Side-chain substitutions in a minibinder against a GNAT acetyltransferase

The target was a GNAT family N-acetyltransferase, with this sequence: MTDSEIRFRVAGSEDAAAVAELHSDSWRRHYRGAYADAFLDDESPQYLGTLWAKRLAAREGTVTTLAEYDGQLVGLAHVMFGADPEYGALVDNLHVRAPLKRQGIGTRLLARAAATVEDSGIYLWVLEQNTAAQAFYAARGGIQGERTNVPPPGGEPRRLNGQPACLRYYWPDPATLTASIKAYDA

The starting design was a minibinder of 63 residues: KKFTPEEKEIFVQYFKIFGGTKALKKLNFDVKEFKKFSPKEKEEYLKKNADKKGKEYFDEYTL

Folding the sequences together gives this model.
């Protein structure tokens, strides 16, 4: 698969079901140990279906970038502008379908998320257990910040497995990430 | 609805993760006053006001 075969676009309301499916698949693969199995397996498809229907029906202050290969959704990144007065915009979700994780799609999604932000930094939270994602962000200049407990999905403690932790990664100057867009597009 | 002390702590935790001007406006909190608060004052303000809008906030945000 070459870079010219991967297409990026902004999500609309018609994409809610496909985005929810990708997000749910990523959770079931990567959030084991942090979220309760029953939540991941039995509840998360409907939970995320409802969440994305709302998010994509009312997109003010956000943008969702999709990556497609051969007409199929293979990645997403959701940005919430003005999420933190110190750290800037939150990259709320960055997910790439498992078979394609090594094709540079994550890097391009992160760079495109960074490109949507003006006059501020960007940041995200990554599960402490997800050492691969931490290495990915660090390799792209992300600064490891605060460690804190993962909030329960929907405010319901039963949806957590124990007291999992997450780590802030941040980029005070997102321009360091956007250089990759020029390299790919050139 | 009155939140339990645990639910108030979860609401504060959510703001730490997902807080900001958009969230404050969505919850009809006073953005200008909130920005003047120290970190401790922000926590106390959130706990004091958690009962008003907390459940709607939980439903719209996730890690």
């Amino acid at each position: 698969m070459t870079d010219s075969e991967i297409r990026f676009r902004v999500a609309g309301s018609e994409d809610a079901a496909a985005v929810a499916e990708l997000h749910s698949d990523s959770w079931r693969r990567h959030y084991r140990g942090a979220y309760a199995d029953a939540f991941l397996d039995d509840e998360s498809p409907q939970y995320l279906g409802t969440l994305w229907a709302k998010r994509l029906a009312a997109r003010e202050g956000t943008v969702t970038t999709l990556a497609e290969y051969d007409g199929q959704l293979v990645g997403l990144a959701h940005v919430m502008f003005g999420a933190d007065p110190e750290y800037g915009a939150l990259v709320d979700n960055l997910h790439v379908r498992a078979p394609l994780k090594r094709q540079g799609i994550g890097t391009r999604l992160l760079a495109r998320a960074a490109a949507t932000v003006e006059d501020s930094g960007i940041y995200l939270w990554v599960l402490e257990q997800n050492t691969a994602a931490q290495a990915f962000y660090a390799a792209r200049g992300g600064i490891q910040g605060e460690r804190t407990n993962v909030p329960p999905p929907g405010g319901e403690p039963r949806r957590l497995n124990g007291q999992p932790a997450c780590l802030r990664y941040y980029w005070p100057d997102p321009a360091t990430l956007t250089a990759s867009i020029k390299a790919y597009d050139a | 609805k009155k939140f339990t002390p645990e639910e108030k702590e979860i609401f504060v935790q959510y703001f730490k993760i997902f807080g900001g001007t958009k969230a404050l406006k969505k919850l009809n909190f006073d953005v200008k006053e909130f920005k003047k608060f120290s970190p401790k004052e922000k926590e106390e303000y959130l706990k004091k006001n958690a009962d008003k809008k907390g459940k709607e906030y939980f439903d719209e945000y996730t890690l």

The binder's first helix lay along the target's proline-rich loop, V150 to G155, and beside strand residues W125 and E146. Its second helix met the target's A83, and its tail reached M80, W125 and C166.

All the structures and binding outcomes here came from computation, and none was measured. Each round was compared with the parent, the best design up to then. Substituted residues are always the binder's, and the partners they touch are the target's.

Round 1 tried Q13→E in the first helix, where the glutamine hydrogen-bonded to the backbone of N149 and V150 and rested against N149 and P151. Predicted binding was far weaker, and the variant could not be placed reliably on the target. Glutamate is about the size of glutamine, so the likely trouble was a negative charge beside backbone carbonyls.

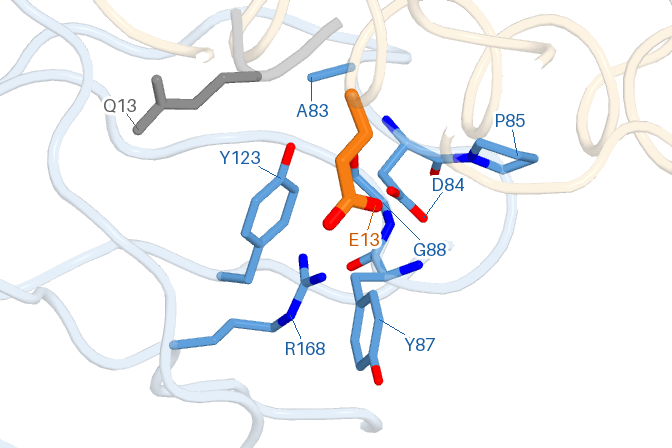
Q13→E laid onto the parent's pose, with the old side chain gray, the new one orange, and target residues including A83, Y123 and R168 blue. The close-ups each come from a single predicted structure, whose polar contacts are dashed; the discussion ignores those that don't recur across predictions.

Round 2 combined Q13→R + G20→V + L63→I. Besides Q13, this involved G20, which shared a backbone hydrogen bond with A83, and the terminal L63, which lay against W125, V150 and C166. The variant was expected to be a much weaker binder. No dependable arrangement emerged, and the blame could not be divided among the substitutions.

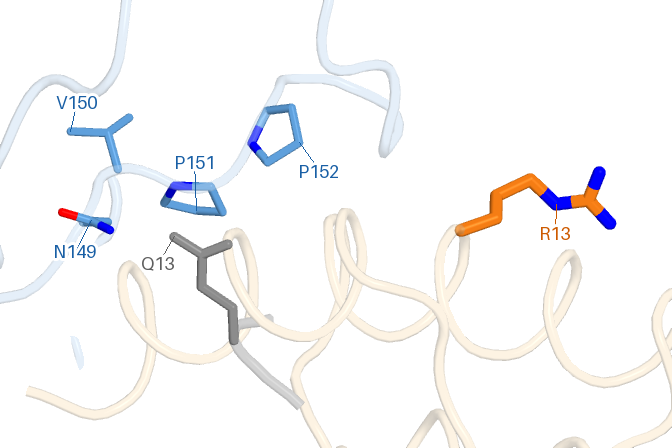
Q13→R laid onto the parent's pose, beside target residues N149 to P152.

Round 3 made Q13→D alone, again replacing the amide bonded to N149 and V150. It was predicted to bind far worse, with its position unresolved. Both acids had now failed in isolation, which suggested that this stretch of target backbone disfavors negative charge.

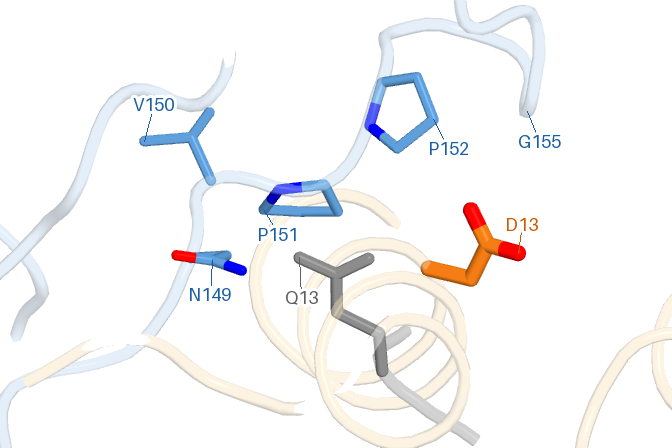
Q13→D laid onto the parent's pose, near target residues N149 to P152 and G155.

In round 4 came Q13→L + I17→K + L63→W. Between the glutamine and the terminal leucine, the new position was I17, a first-helix residue nestled against W125 and P151. Predicted binding was much weaker, and the complex was too uncertain to read. Lysine between those nonpolar rings was a plausible cost, though the other substitutions could have mattered too.

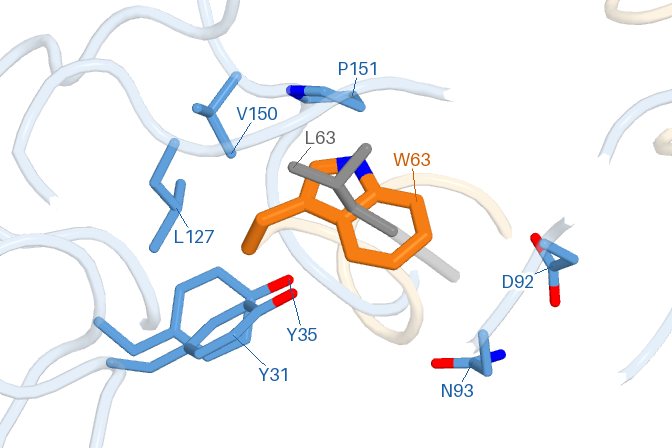
L63→W laid onto the parent's pose, among target residues including Y31, Y35, L127 and V150.

Round 5 took Q13→L + K16→Q + F18→Y, all in the first helix. Q13 bonded to the target backbone, K16 formed a salt bridge with E146, and F18 touched L90. The set was predicted to weaken binding greatly and gave no trustworthy placement. Glutamine cannot form a salt bridge, which may have contributed.

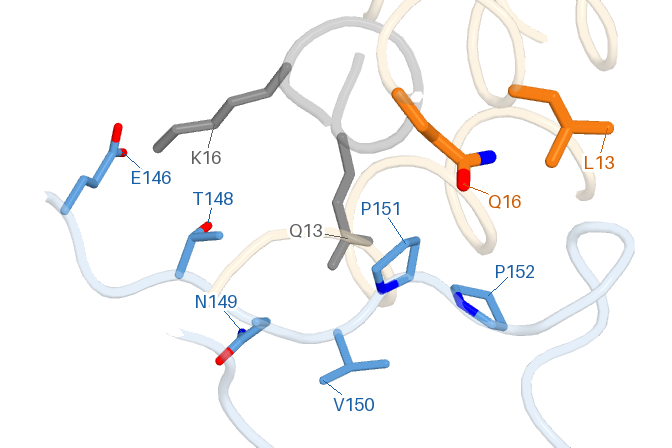
K16→Q and Q13→L laid onto the parent's pose, with target residues E146 and T148 to P152.

Round 6 tested E6→D + Q13→L + L63→Y. E6 only grazed P157, while Q13 and L63 sat against opposite sides of the interface around V150. This was expected to be a far weaker binder, again without a settled position. Leucine at 13 was common to rounds 4 to 6, but it was never tested alone.

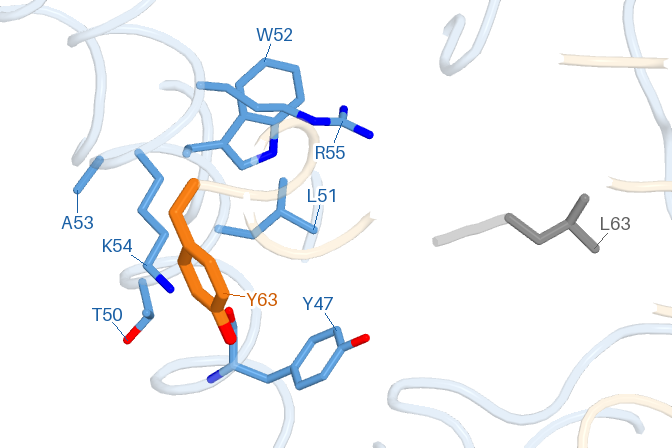
L63→Y laid onto the parent's pose, near target residues Y47, L51, W52 and R55.

Round 7 made F3→L, near the binder's amino terminus, where phenylalanine had no lasting contact with the target. Predicted binding was stronger, and the variant became the parent. Leucine stayed clear of the target too, so its contacts did not explain the gain; an effect on the binder's own fold was possible.

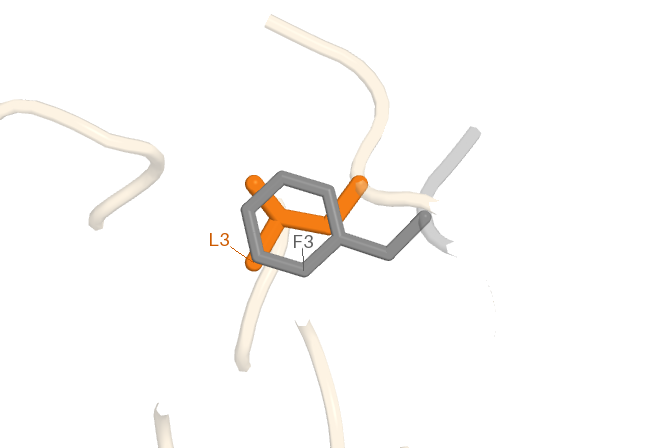
F3→L, with no target residue close enough to be drawn.

Round 8 brought I17→F + T21→D + L63→E. In this parent, I17 touched W125 and P151 and made a backbone hydrogen bond to W125. T21, in the second helix, bonded to the backbone of G82 and A83. L63 bonded through its backbone to Y31 and lay among W125, L127, V150 and C166.

The variant was predicted to bind worse. F17 kept the old contacts and added C166, but D21 merely brushed G82, and E63 no longer held the target. The binder's Q13, F58 and Y61 also lost contacts. The acids were the likelier culprits, with glutamate especially ill suited to a nonpolar pocket.

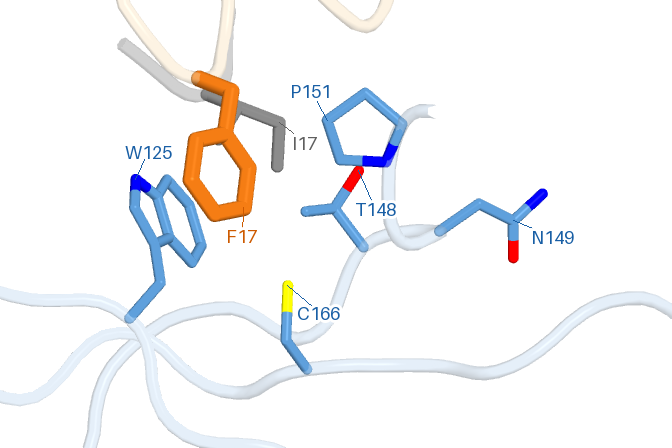
I17→F beside target residues W125, T148, P151 and C166.

Round 9 tried Q13→R + I17→T + D59→G. Q13 and I17 flanked P151, while D59, in the last helix, only skimmed L51 and G154. Predicted binding was far weaker, with no reliable complex. A new charge at 13, less nonpolar surface at 17 and a helix loosened by glycine were all candidate causes.

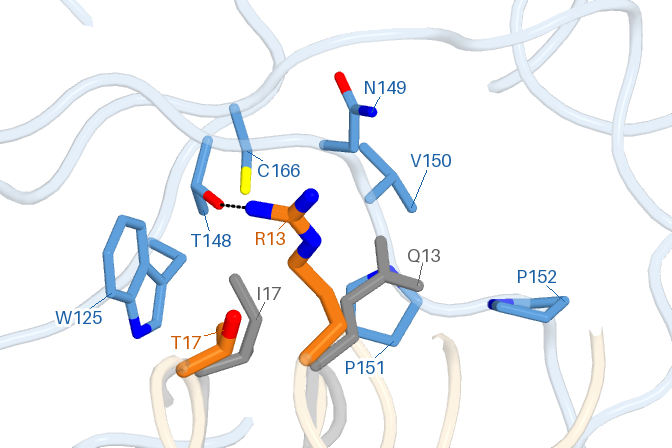
I17→T and Q13→R with target residues W125, T148 to P152 and C166.

Round 10 joined Y14→F + K35→H + L63→I. Y14, in the first helix, leaned on P151 and hydrogen-bonded to the backbone of P152, G154 and G155. K35, in the third helix, touched P85, and L63 occupied its pocket by W125. The result was expected to be a much weaker binder and could not be positioned with confidence. Losing the tyrosine hydroxyl was an attractive explanation, though isoleucine at 63 had also featured in round 2.

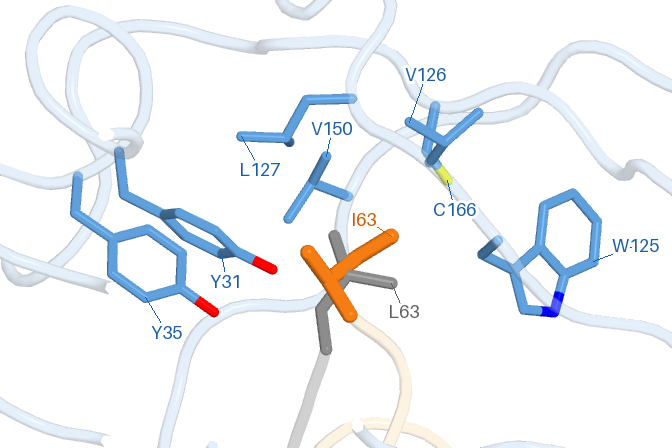
L63→I among target residues including Y31, W125, L127, V150 and C166.

Round 11 introduced Y14→W + K16→I + V31→F. Y14 bonded to the proline-rich loop, K16 paired with E146, and the binder's V31 had no consistent partner. These were predicted to weaken binding sharply, leaving the placement uncertain. Removing both the hydroxyl and the positive charge probably cost polar anchors, but neither loss was isolated.

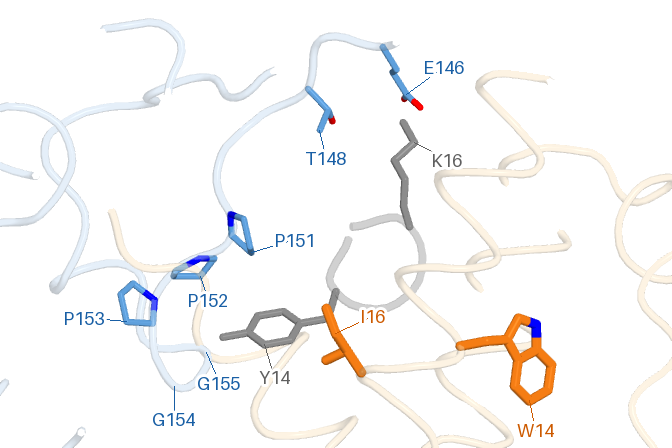
Y14→W and K16→I laid onto the parent's pose, with target residues E146, T148 and P151 to G155.

Round 12 made I17→L + F29→M + L63→F. I17 and L63 both touched W125, while F29, in a loop, stayed off the target. The variant was predicted to bind better and became the parent. L17 kept its contacts and added a backbone hydrogen bond to Y123, and M29 remained out of contact. F63 retained the leucine's partners and also pressed against Y31 and V126. Its ring may have filled this aromatic-lined pocket more fully, although the credit belonged to the set.

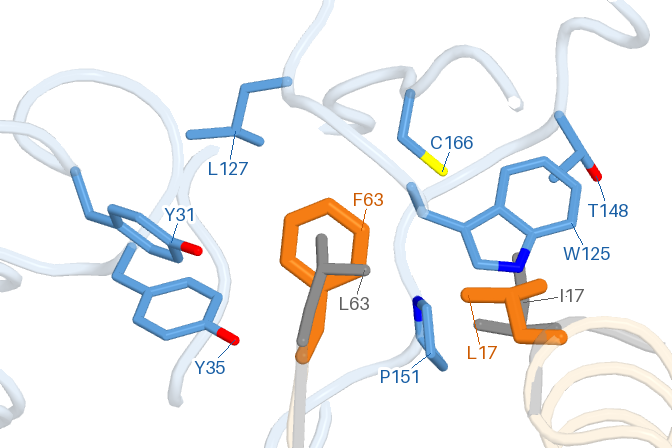
L63→F and I17→L with target residues including Y31, W125, L127, P151 and C166.

Round 13 used L17→I + N28→G + D30→E. L17 lay against W125 and P151, with backbone bonds to Y123 and W125, and the two loop residues had no regular target partners. Predicted binding was stronger, and all three were carried forward. The contacts did not show why: G28 and E30 gained none, I17 lost the Y123 bond, and the binder's F18 and F63 let go of L90 and V126, respectively.

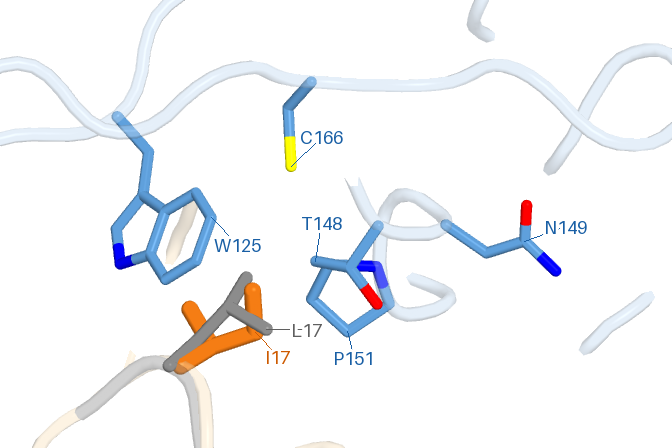
L17→I beside target residues W125, T148, P151 and C166.

Round 14 changed only K53→M, in the fourth helix, where lysine did not engage the target. This was expected to be a stronger binder, and it took over as parent. Methionine made no lasting contact either, but the binder's F18 returned to L90. The benefit was presumably indirect, perhaps through better packing within the binder.

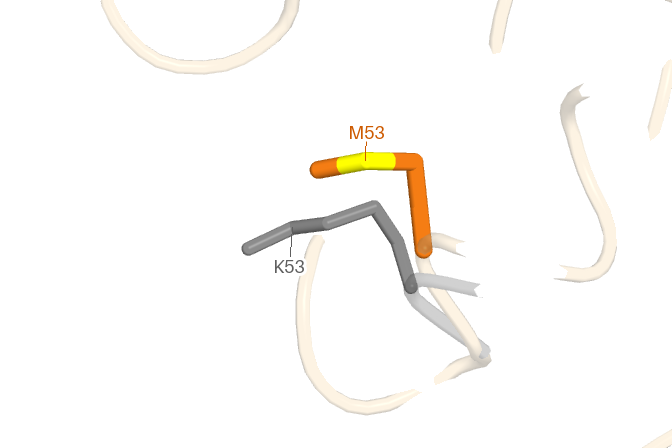
K53→M, with no target residue near enough to appear.

Round 15 tested I17→L by itself. In this parent, isoleucine touched W125 and P151 and had backbone bonds to both Y123 and W125. Predicted binding was about the same, so the parent stayed. Leucine kept those contacts and added T148; the binder's F63 traded P151 for V126, and its Q13 lost the V150 bond. The two isomers seemed interchangeable, suggesting that the gains in rounds 12 and 13 came from the accompanying substitutions.

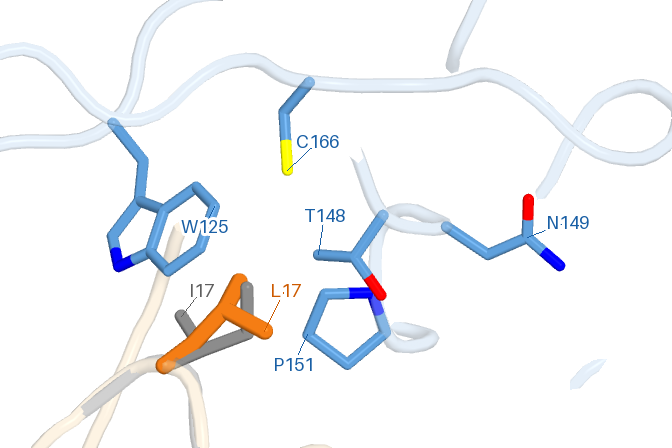
I17→L beside target residues W125, T148, N149, P151 and C166.

Round 16 combined I17→M + G19→S + T21→P. I17 sat against W125 and P151, the loop residue G19 made a backbone bond to Y123, and T21 bonded to G82 and A83. The variant was predicted to bind worse. M17 preserved its contacts and added T148, but S19 lost the Y123 bond and just brushed A83. P21 touched A83 and P85 without hydrogen bonding, as proline has neither a hydroxyl nor a backbone NH. The binder's K16 also lost its salt bridge, and Q13 its V150 bond. Disturbance at 19 and 21 seemed the likelier cause.

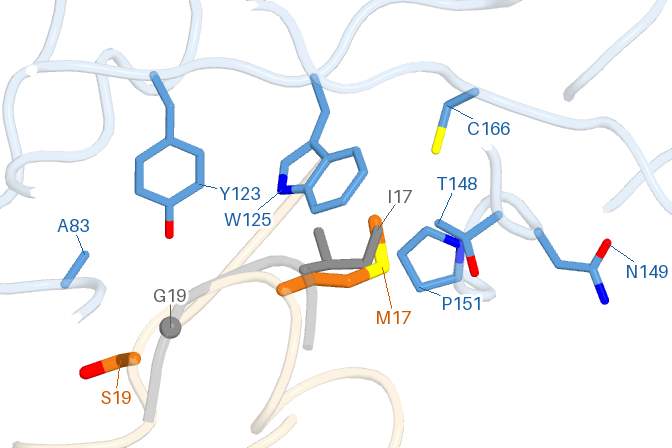
I17→M and G19→S with target residues including A83, Y123, W125 and P151.

Round 17 tried A23→V + F37→L + E60→K. A23 and F37 stood clear of the target, and the binder's E60 only glanced off R55 and M80. Predicted binding was essentially unchanged, and the parent was kept. The new residues were just as peripheral, which probably explains why even a charge reversal was tolerated. The binder's Q13 lost its V150 bond without evident cost.

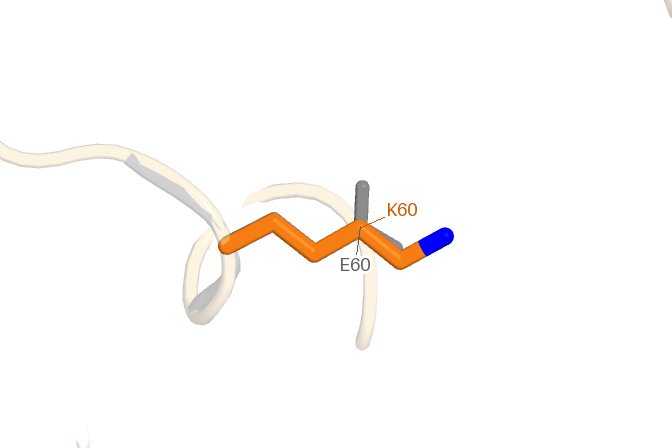
E60→K, with no target residue close enough to be shown.

Round 18 made E6→F + Q13→I + G20→V. E6 grazed P157, Q13 bonded to N149 and V150 and touched P151, and G20 shared its backbone bond with A83. The variant was predicted to bind about as well as the parent, which was retained. F6 settled against P157, and I13 lay on N149 and P151 without the hydrogen bonds. V20 kept the A83 bond, added one to D84 and touched P85. Glutamine's bonds were therefore dispensable in this setting, perhaps because new contacts compensated.

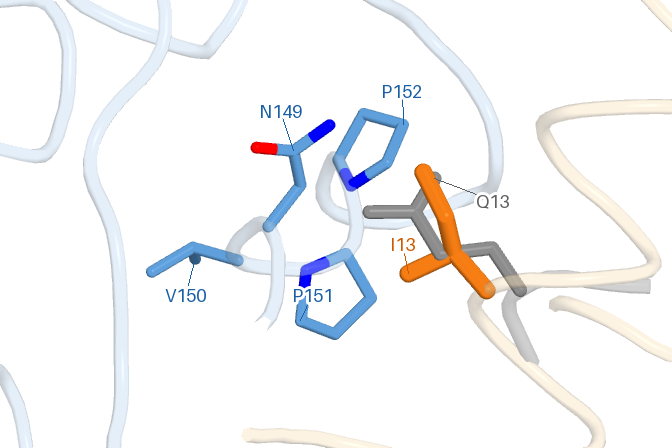
Q13→I beside target residues N149 to P152.

The best design was that of round 14, carrying F3→L + N28→G + F29→M + D30→E + K53→M + L63→F. Its interface was modelled with confidence, and it was expected to be a far stronger binder than the start, although only position 63 among these touched the target.

Its sequence was: KKLTPEEKEIFVQYFKIFGGTKALKKLGMEVKEFKKFSPKEKEEYLKKNADKMGKEYFDEYTF

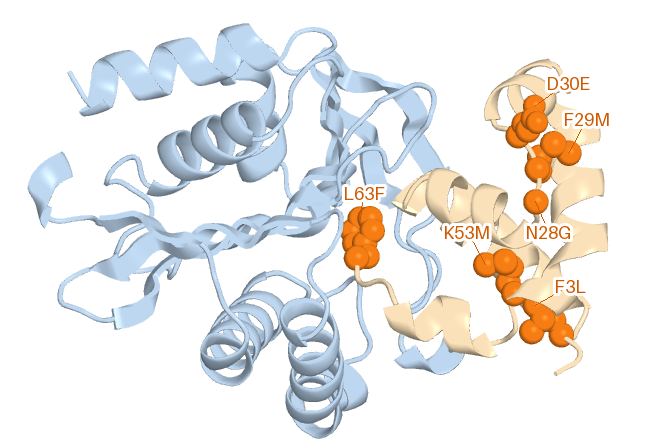
The final complex, with the target pale blue, the binder pale orange, and side chains that differ from the start as orange spheres.

For this target, the predictions favor a first helix that covers the proline-rich loop with I10 and Y14, with the tyrosine also bonding to the loop's backbone. They favor glutamine at 13, lysine at 16 opposite the target's E146, and isoleucine or leucine at 17 against W125 and P151. The binder's G19, G20 and T21 supply hydrogen bonds to the target's Y123, G82 and A83. At the far end, the favored design puts phenylalanine at 63 among the target's Y31, W125, L127 and C166, supported by the binder's F58, Y61 and T62.

The clearest thing to avoid is an acid at 13, where isoleucine was tolerated in one combination. The predictions also argue against replacing Y14, K16 or T21, putting a polar side chain at 17, or putting an acid at 63, though that evidence came only from combined substitutions. Positions away from the interface deserve attention too, since single substitutions at 3 and 53 each strengthened predicted binding.